# Nanobody mutations against dephospho-CoA kinase

Target, dephospho-CoA kinase (Terrabacteria group): MGIVIGLTGGIASGKSTVSDLFKEYNIPVVDADIVAREVVEPGEPALAGIVDAFGSDILLPDGSLDRQKLGGIIFQDQEKREILNGIVHPVVRERMTADRDRLKTGHPAVVLDIPLLFEGSQLHLVDKVVVVNVDPRIQLERLMQRNKLTEQEALDRINSQMSLADKASRADAVIDNNGSRDETRVQLEKLLLKWNIKEEA

Starting nanobody, numbered sequentially along the chain: EVQLLESGGGEVQPGGSLRLSCAASGFSVGSDPMSWYRQAPGKQREWVSHIIPDGNIEYAESVKGRFTISRDNAKNTLYLQMSSLRAEDTAVYYCARAIDDIFESKLVWGQGTLVTVKP

Predicted starting complex, target first:
């Protein structure tokens, strides 16, 4: 029975690098953002529920969700945001949980990649927490360069999440992504050995 | 219009108590994860406690046993009851709302209320 690892980080921490490294070791990753998109695709029960609640005007001609139109509606109306979340959150949770439980029977570990693992208090879904950490200065510089932001704009975005320092202090393990991909890989491999997910050769 | 308005800060002696309030408007305080954070002078903002819609509560180790988070859905207000206050509890305290939907995942902050623990 495999261990369930919650993977999180912060904006510009390079969490995707670590997610990709897990996959290279044949450890499956269930991505919460991908699941959230999939559950509202054409033919999904949650999309039908959204149409029942908001009307068919929130669909594009091809039957897919007009995300821009629906986003505009719920941004202006918090009661409607609550209705939408009431439809979508249970379906996302059910699919995340089903994938987690299925994959843990066939693998030594399963990763749940959850952006607001701490902020949304989703720790009950996982056995261990891994935080992808970077030094605050590197995080700031990477975000400014990547998104062409001023220092203050980048700080505002960083502050839209719990600090990496807080996350790291609450984690079962921390992966430092300040350096090269190989330096990050070495840390991950050591962790997999420590947790008996990978055996020594 | 969505707002988070903190109040109840002030000066207090060590060992004293304060009750912080966060009045929410434009959304239901029971609908999203709600948190208290604090920021001491010269330090990063740190997490203090949260309460989620199903009622589960967690505390930072540094405040466990001394602080109590609660909410009153009828008044649409989040509370932090602080007791046995220490000098290291001096900070601006912020209320935060976690938004997580198919479009965005972020924290939304109030403006903060200052707590000063003085001898």
């Amino acid at each position: 029975m495999g261990i369930v690892i919650g993977l999180t980080g912060g904006i510009a921490s390079g969490k995707s690098t670590v997610s990709d490294l897990f996959k290279e070791y044949n450890i499956p990753v269930v991505d919460a953002d991908i699941v959230a998109r999939e559950v509202v695709e054409p033919g999904e029960p949650a999309l039908a529920g959204i149409v029942d609640a908001f009307g068919s005007d929130i669909l594009l001609p091809d039957g897919s969700l007009d995300r821009q139109k629906l986003g505009g509606i719920i941004f202006q109306d918090q009661e409607k945001r609550e209705i939408l979340n009431g439809i979508v959150h249970p379906v996302v949770r059910e699919r995340m949980t089903a994938d987690r439980d299925r994959l843990k029977t066939g693998h030594p570990a399963v990763v749940l990649d959850i952006p607001l693992l701490f902020e949304g208090s989703q720790l009950h879904l996982v056995d261990k927490v891994v935080v992808v950490n970077v030094d605050p200065r590197i995080q700031l510089e990477r975000l400014m360069q990547r998104n062409k932001l001023t220092e203050q704009e980048a700080l505002d975005r960083i502050n839209s999440q719990m600090s990496l320092a807080d996350k790291a202090s609450r984690a079962d393990a921390v992966i430092d992504n300040n350096g090269s991909r190989d330096e990050t890989r070495v840390q991950l491999e050591k962790l997999l050995l420590k947790w008996n997910i990978k055996e020594e050769a | 219009e969505v707002q988070l308005l903190e109040s109840g800060g002030g000066e207090v002696q060590p060992g004293g108590s304060l009750r912080l309030s966060c009045a929410a408007s434009g959304f239901s305080v029971g609908s999203d994860p709600m948190s208290w954070y604090r920021q001491a002078p010269g330090k990063q903002r740190e997490w203090v406690s949260h309460i989620i819609p199903d009622g589960n509560i967690e505390y930072a180790e540094s405040v466990k046993g001394r602080f109590t988070i609660s909410r009153d859905n009828a008044k649409n207000t989040l509370y932090l009851q602080m007791s046995s206050l220490r000098a290291e509890d001096t900070a601006v305290y912020y209320c935060a709302r976690a938004i997580d939907d198919i479009f965005e995942s972020k924290l939304v902050w109030g403006q903060g209320t200052l707590v000063t623990v003085k001898p």

None of these binders has been made or tested; their structures and binding effects are all predictions.

## Design 1: E58G/R97T

Assume E58G/R97T is introduced into the starting nanobody, our initial template. Is binding predicted to drop?

Prediction: Yes, it drops. The binder's Glu58 forms a salt bridge with target Arg170, and its Arg97, in CDR3, hydrogen-bonds to target Gln78. Neither shorter replacement holds a steady contact, so either loss could be responsible. The template stays unchanged.

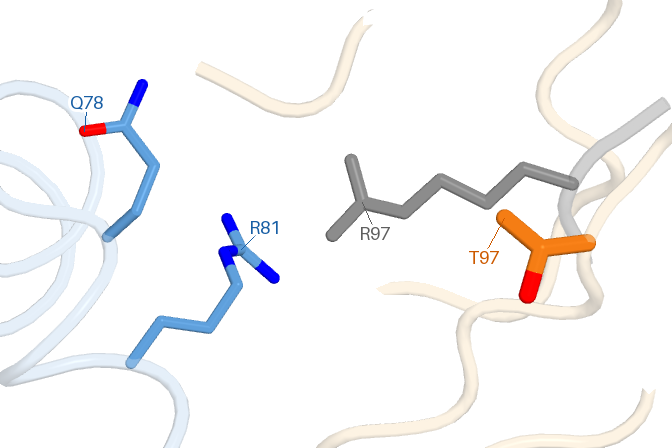
R97T, with the old side chain in gray, the new in orange, and target Gln78 and Arg81 in blue. In every panel, a dashed line is a polar contact in that particular model; only those that persist from model to model count as bonds in the text.

## Design 2: P33R

True or false: P33R strengthens predicted binding.

Prediction: False; binding gets far weaker. In CDR1, Pro33 rests against target Gly120. With arginine, the binder cannot be placed reliably, perhaps because a long, charged side chain lacks room so near the target's backbone.

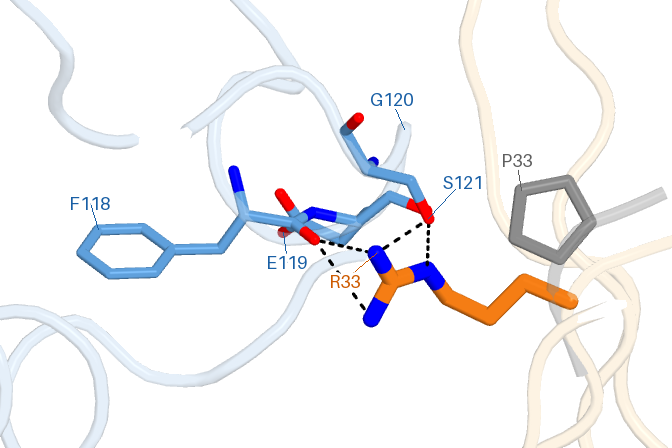
P33R beside target Phe118, Glu119, Gly120 and Ser121.

## Design 3: I52T/F103W

Is I52T/F103W predicted to strengthen or weaken binding?

Prediction: It weakens binding. In CDR2, Ile52 leans on target Ser121, which threonine only grazes. In CDR3, Phe103 lies against target Arg67, Leu70, Gly71 and Ile74. Tryptophan stays there, hydrogen-bonding to Arg67's backbone and reaching target Leu84, but binder Ile102 loses touch with target Val88. Either mutation could carry the cost.

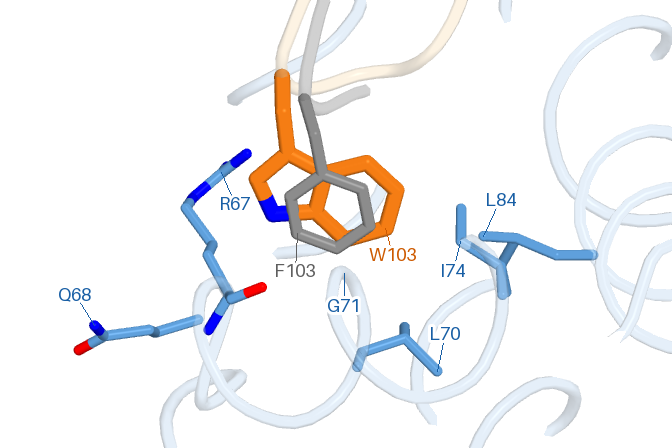
F103W among target Arg67, Leu70, Gly71, Ile74 and Leu84.

## Design 4: G26N/S105L

Would one expect G26N/S105L to bind less well than the template?

Prediction: Yes, far weaker binding is expected. Binder Gly26 only brushes target Gln78, while binder Ser105 sits against target Leu116. The mutant's placement is uncertain. Leucine may crowd its site, though losing glycine's flexibility could also matter.

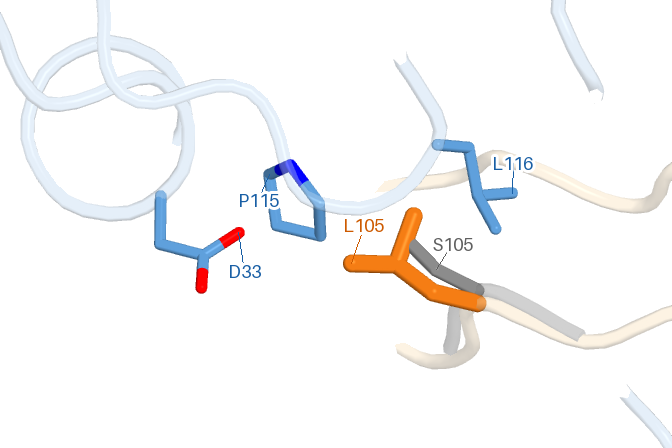
S105L near target Asp33, Pro115 and Leu116.

## Design 5: N56R/F103Y

Could you assess whether N56R/F103Y makes a better or worse predicted binder?

Prediction: A better binder, and the new template. Binder Asn56 has no steady partner, whereas arginine reaches target His124, lying against it and hydrogen-bonding to it and to Ser121's backbone, despite the target's positive Arg93 nearby. Binder Tyr103 keeps an aromatic ring on the helix and adds hydrogen bonds to the backbones of target Arg67 and Gly71. Both mutations plausibly contribute.

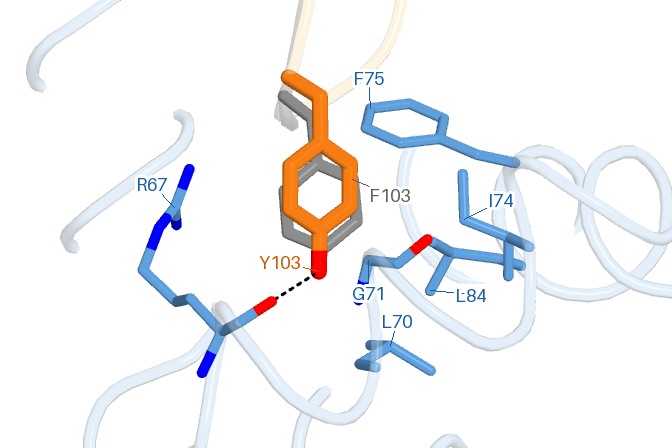
F103Y among target Arg67, Gly71, Ile74 and Phe75.

## Design 6: S105I

Assume S105I is introduced. Is binding predicted to drop?

Prediction: Yes, sharply. Replacing the small serine that touches target Leu116 leaves no dependable model of the complex. This lone mutation suggests that the position resists bulky hydrophobic side chains, which fits the leucine in design 4.

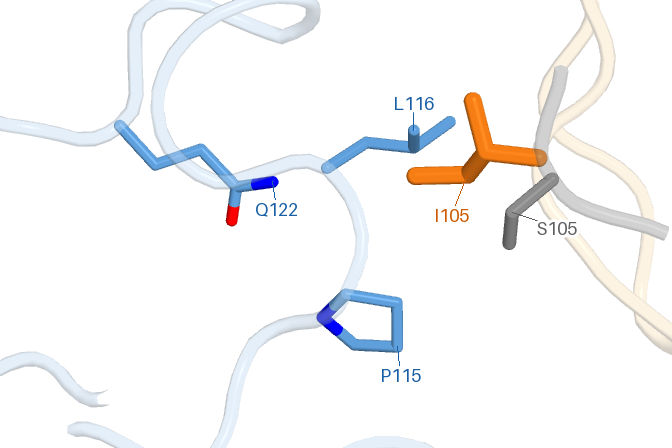
S105I near target Pro115, Leu116 and Gln122.

## Design 7: K106L

True or false: K106L strengthens predicted binding.

Prediction: False; binding gets much weaker. Lysine and leucine alike only skim target Leu116 and Ser160, so direct contacts do not explain the drop. Binder Glu104 loses its close fit against target Arg81, hinting at an indirect effect on CDR3.

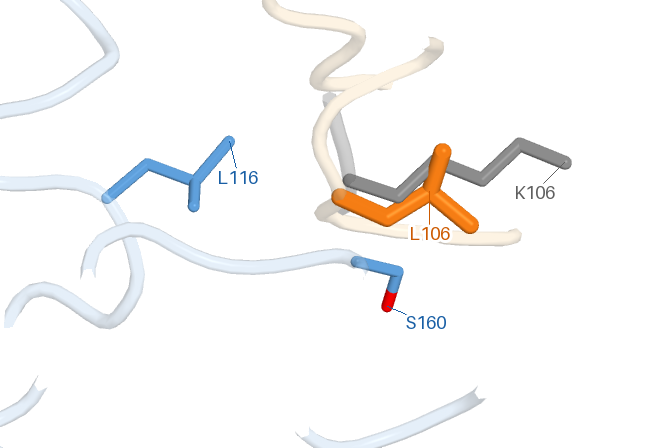
K106L near target Leu116 and Ser160.

## Design 8: S28F

Is S28F predicted to strengthen or weaken binding?

Prediction: Neither; binding stays about the same, and the template keeps serine. Both residues hydrogen-bond to target Glu82 through the binder's backbone, which probably explains why so different a side chain is tolerated.

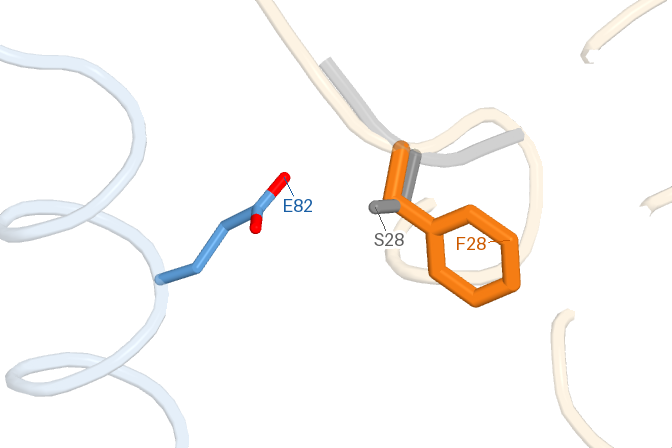
S28F beside target Glu82.

## Design 9: D101Y/I102Y

Would one anticipate weaker binding from D101Y/I102Y than from the template?

Prediction: Yes, far weaker. Binder Asp101 forms a salt bridge with target Arg81, and binder Ile102's backbone hydrogen-bonds to target Arg67. The mutant has no trustworthy bound arrangement. Lost charge, the bulk of adjacent rings, or both may be at fault.

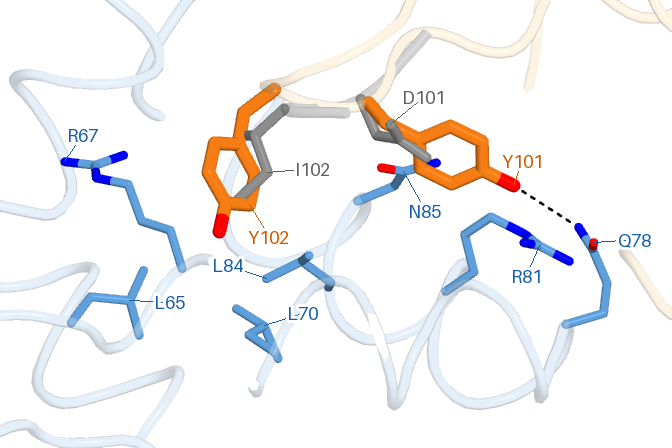
D101Y/I102Y near target Leu65, Arg67, Arg81 and Asn85.

## Design 10: I102R

Could you judge whether I102R makes a better or worse predicted binder?

Prediction: A much worse binder. Isoleucine bonds to target Arg67 through its backbone, yet with arginine the binder's position becomes uncertain. A positive charge may be unwelcome beside Arg67 and the target's hydrophobic Leu65, Leu84 and Val88.

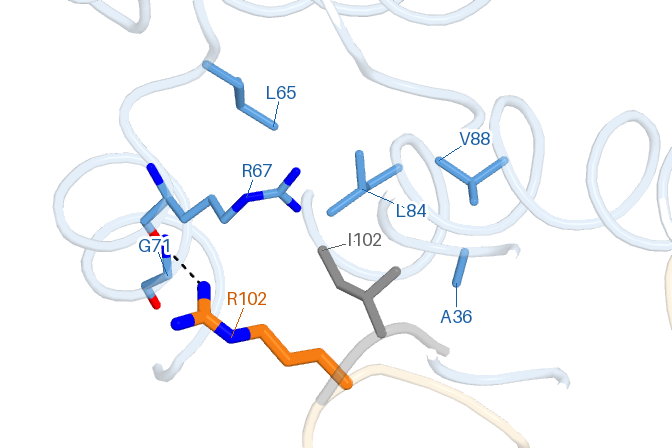
I102R among target Leu65, Arg67, Leu84 and Val88.

## Design 11: S28T/D100E

Suppose S28T/D100E is introduced. Is binding predicted to drop?

Prediction: No, it rises greatly, and this design becomes the template. Binder Thr28 retains the backbone hydrogen bond to target Glu82 and adds one from its side chain. Binder Glu100, like aspartate, touches target Leu116 and bonds through its backbone to target His89. Meanwhile, binder His50 shifts its hydrogen bond from target Ser121 to Phe118's backbone. Neither mutation can be credited alone.

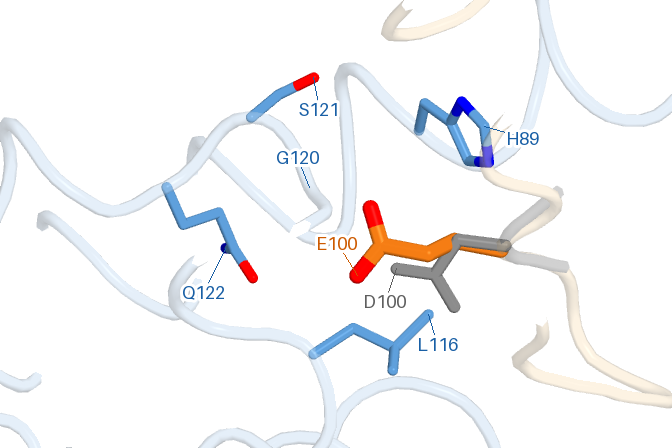
D100E near target His89, Leu116 and Ser121.

## Design 12: R56S

True or false: R56S strengthens predicted binding.

Prediction: False; binding gets far weaker. Arginine lies against target His124, while serine finds no lasting partner. Binder His50 also returns from target Phe118 to Ser121. Arginine's reach appears important, since the short asparagine also lacks a partner here.

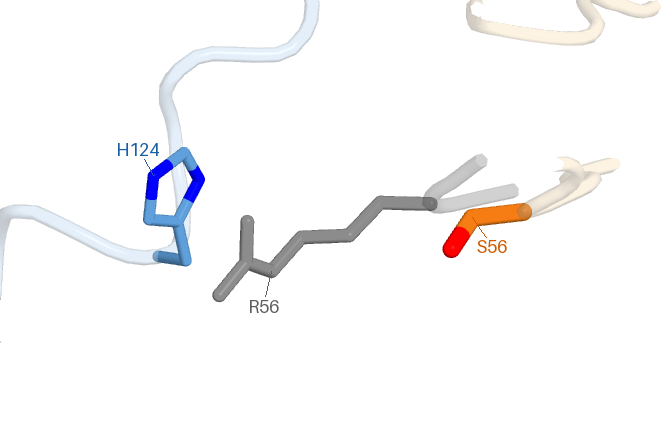
R56S beside target His124.

## Design 13: E58S

Is E58S predicted to strengthen or weaken binding?

Prediction: It strengthens binding, and Ser58 joins the template. By now binder Glu58 only grazes target Arg170, its original salt-bridge partner, and serine does likewise. Binder His50, however, gains hydrogen bonds to the backbones of target Glu119 and Gly120. The smaller residue may let CDR2 settle closer. Glycine in design 1 is no clean comparison, since it comes with R97T on a different template.

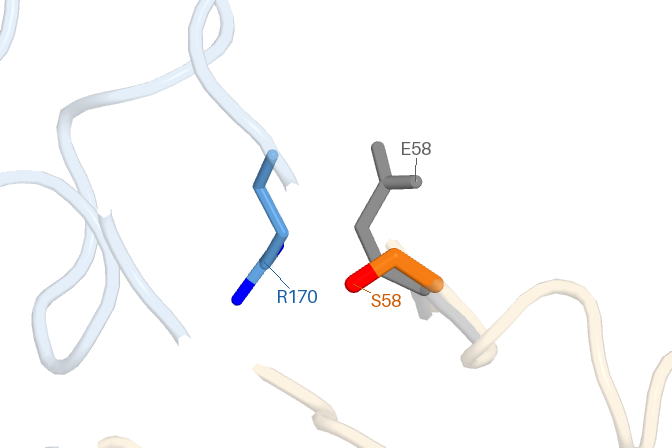
E58S beside target Arg170.

## Design 14: D101L/Y103F

Would one expect D101L/Y103F to bind less well than the template?

Prediction: Yes, much weaker binding is expected. Leucine trades the salt bridge to target Arg81 for contact with Asn85. Phenylalanine stays on its helix but lacks tyrosine's hydrogen bonds to target Arg67 and Gly71. Binder Thr28 also loses its bonds to target Glu82. This design alone cannot apportion the damage.

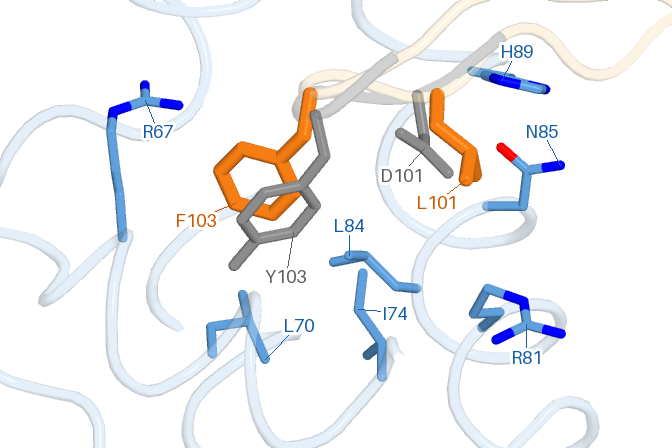
D101L/Y103F near target Arg67, Ile74, Arg81 and Asn85.

## Design 15: D101T/K106E

Could you assess whether D101T/K106E makes a better or worse predicted binder?

Prediction: A far worse binder. Threonine touches target Arg81 but cannot replace aspartate's salt bridge, and binder Glu104 loses its own bridge to that arginine. Binder position 106 remains marginal to target Leu116 and Ser160. Lost charge pairing is a likely cause, though design 7 shows that replacing Lys106 can itself be costly.

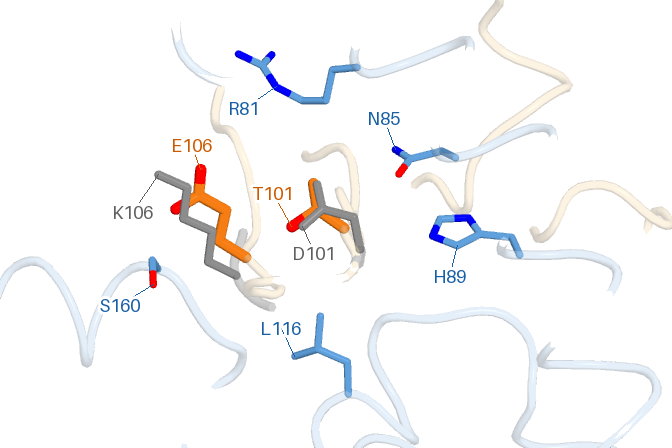
D101T/K106E near target Arg81, Leu116 and Ser160.

## Design 16: I102M/Y103F

Assume I102M/Y103F is introduced. Is binding predicted to drop?

Prediction: No, it stays about level, and the template is unchanged. Methionine keeps isoleucine's backbone bond to target Arg67 and reaches the target's hydrophobic Val40, Leu65 and Leu84. Phenylalanine again gives up tyrosine's hydrogen bonds. Either methionine compensates or those bonds matter little, which would point to D101L as the larger problem in design 14.

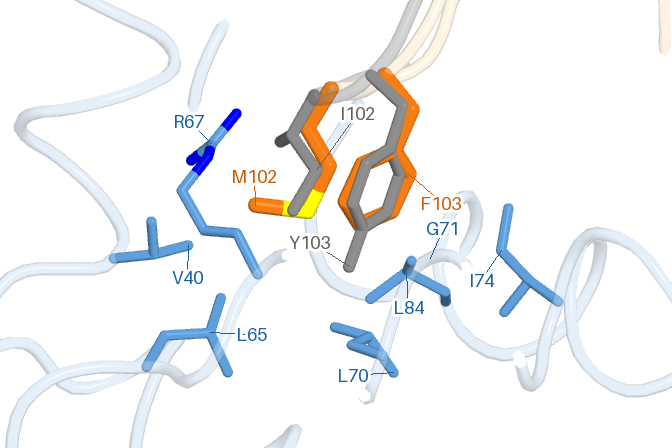
I102M/Y103F among target Val40, Leu65, Arg67, Ile74 and Leu84.

## Design 17: F27V

True or false: F27V strengthens predicted binding.

Prediction: False; binding is essentially unchanged, so the template keeps Phe27. Its ring only brushes target Gln78 and Glu82, while valine rests against Gln78. An aromatic side chain seems unnecessary here.

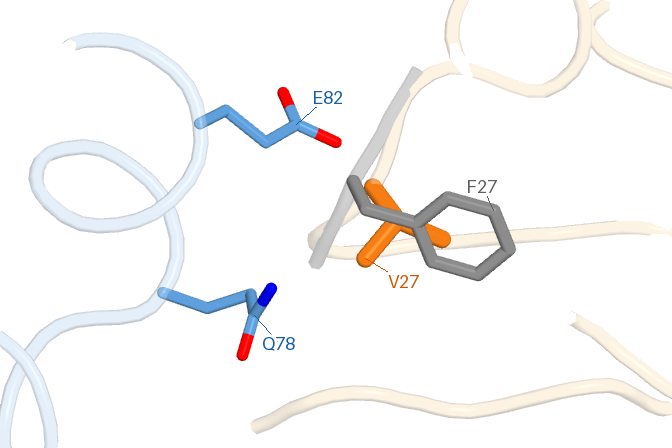
F27V beside target Gln78 and Glu82.

## What the predictions favor

The best is design 13, which carries S28T/N56R/E58S/D100E/F103Y and is predicted to bind far better than the starting nanobody.

Its sequence: EVQLLESGGGEVQPGGSLRLSCAASGFTVGSDPMSWYRQAPGKQREWVSHIIPDGRISYAESVKGRFTISRDNAKNTLYLQMSSLRAEDTAVYYCARAIEDIYESKLVWGQGTLVTVKP

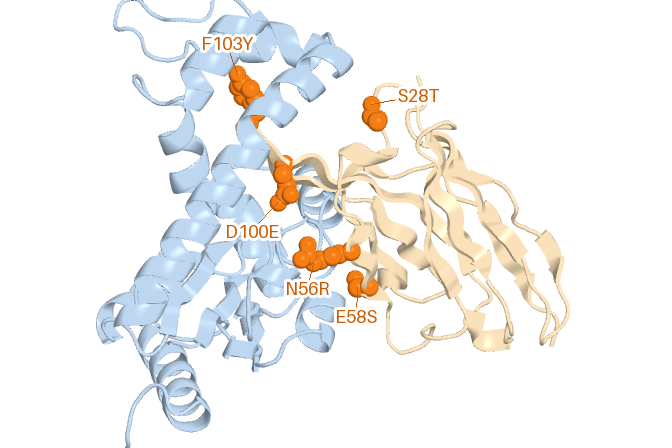
The final complex, with the target in pale blue, the binder in pale orange and side chains differing from the start as orange spheres.

CDR3 carries much of the modelled interface. The predictions favor acidic residues at binder positions 101 and 104, facing target Arg81, and a hydrophobic isoleucine or methionine at 102. Binder position 103 suits tyrosine, or phenylalanine alongside Met102, against the target helix spanning Arg67 to Ile74. Binder Tyr37, Trp47, Leu107 and Trp109, never varied here, add contacts along the target from Asn159 to Arg170.

In CDR2, the predictions favor a long arginine at 56 to reach target His124, and a small serine at 58. Binder Thr28, bonding to target Glu82, and Glu100, beside target Leu116, are favored as a pair.

They argue against arginine at binder positions 33 or 102, bulky hydrophobic residues at 105, removing the charge at 101, and replacing Lys106, however slight its contact with the target appears.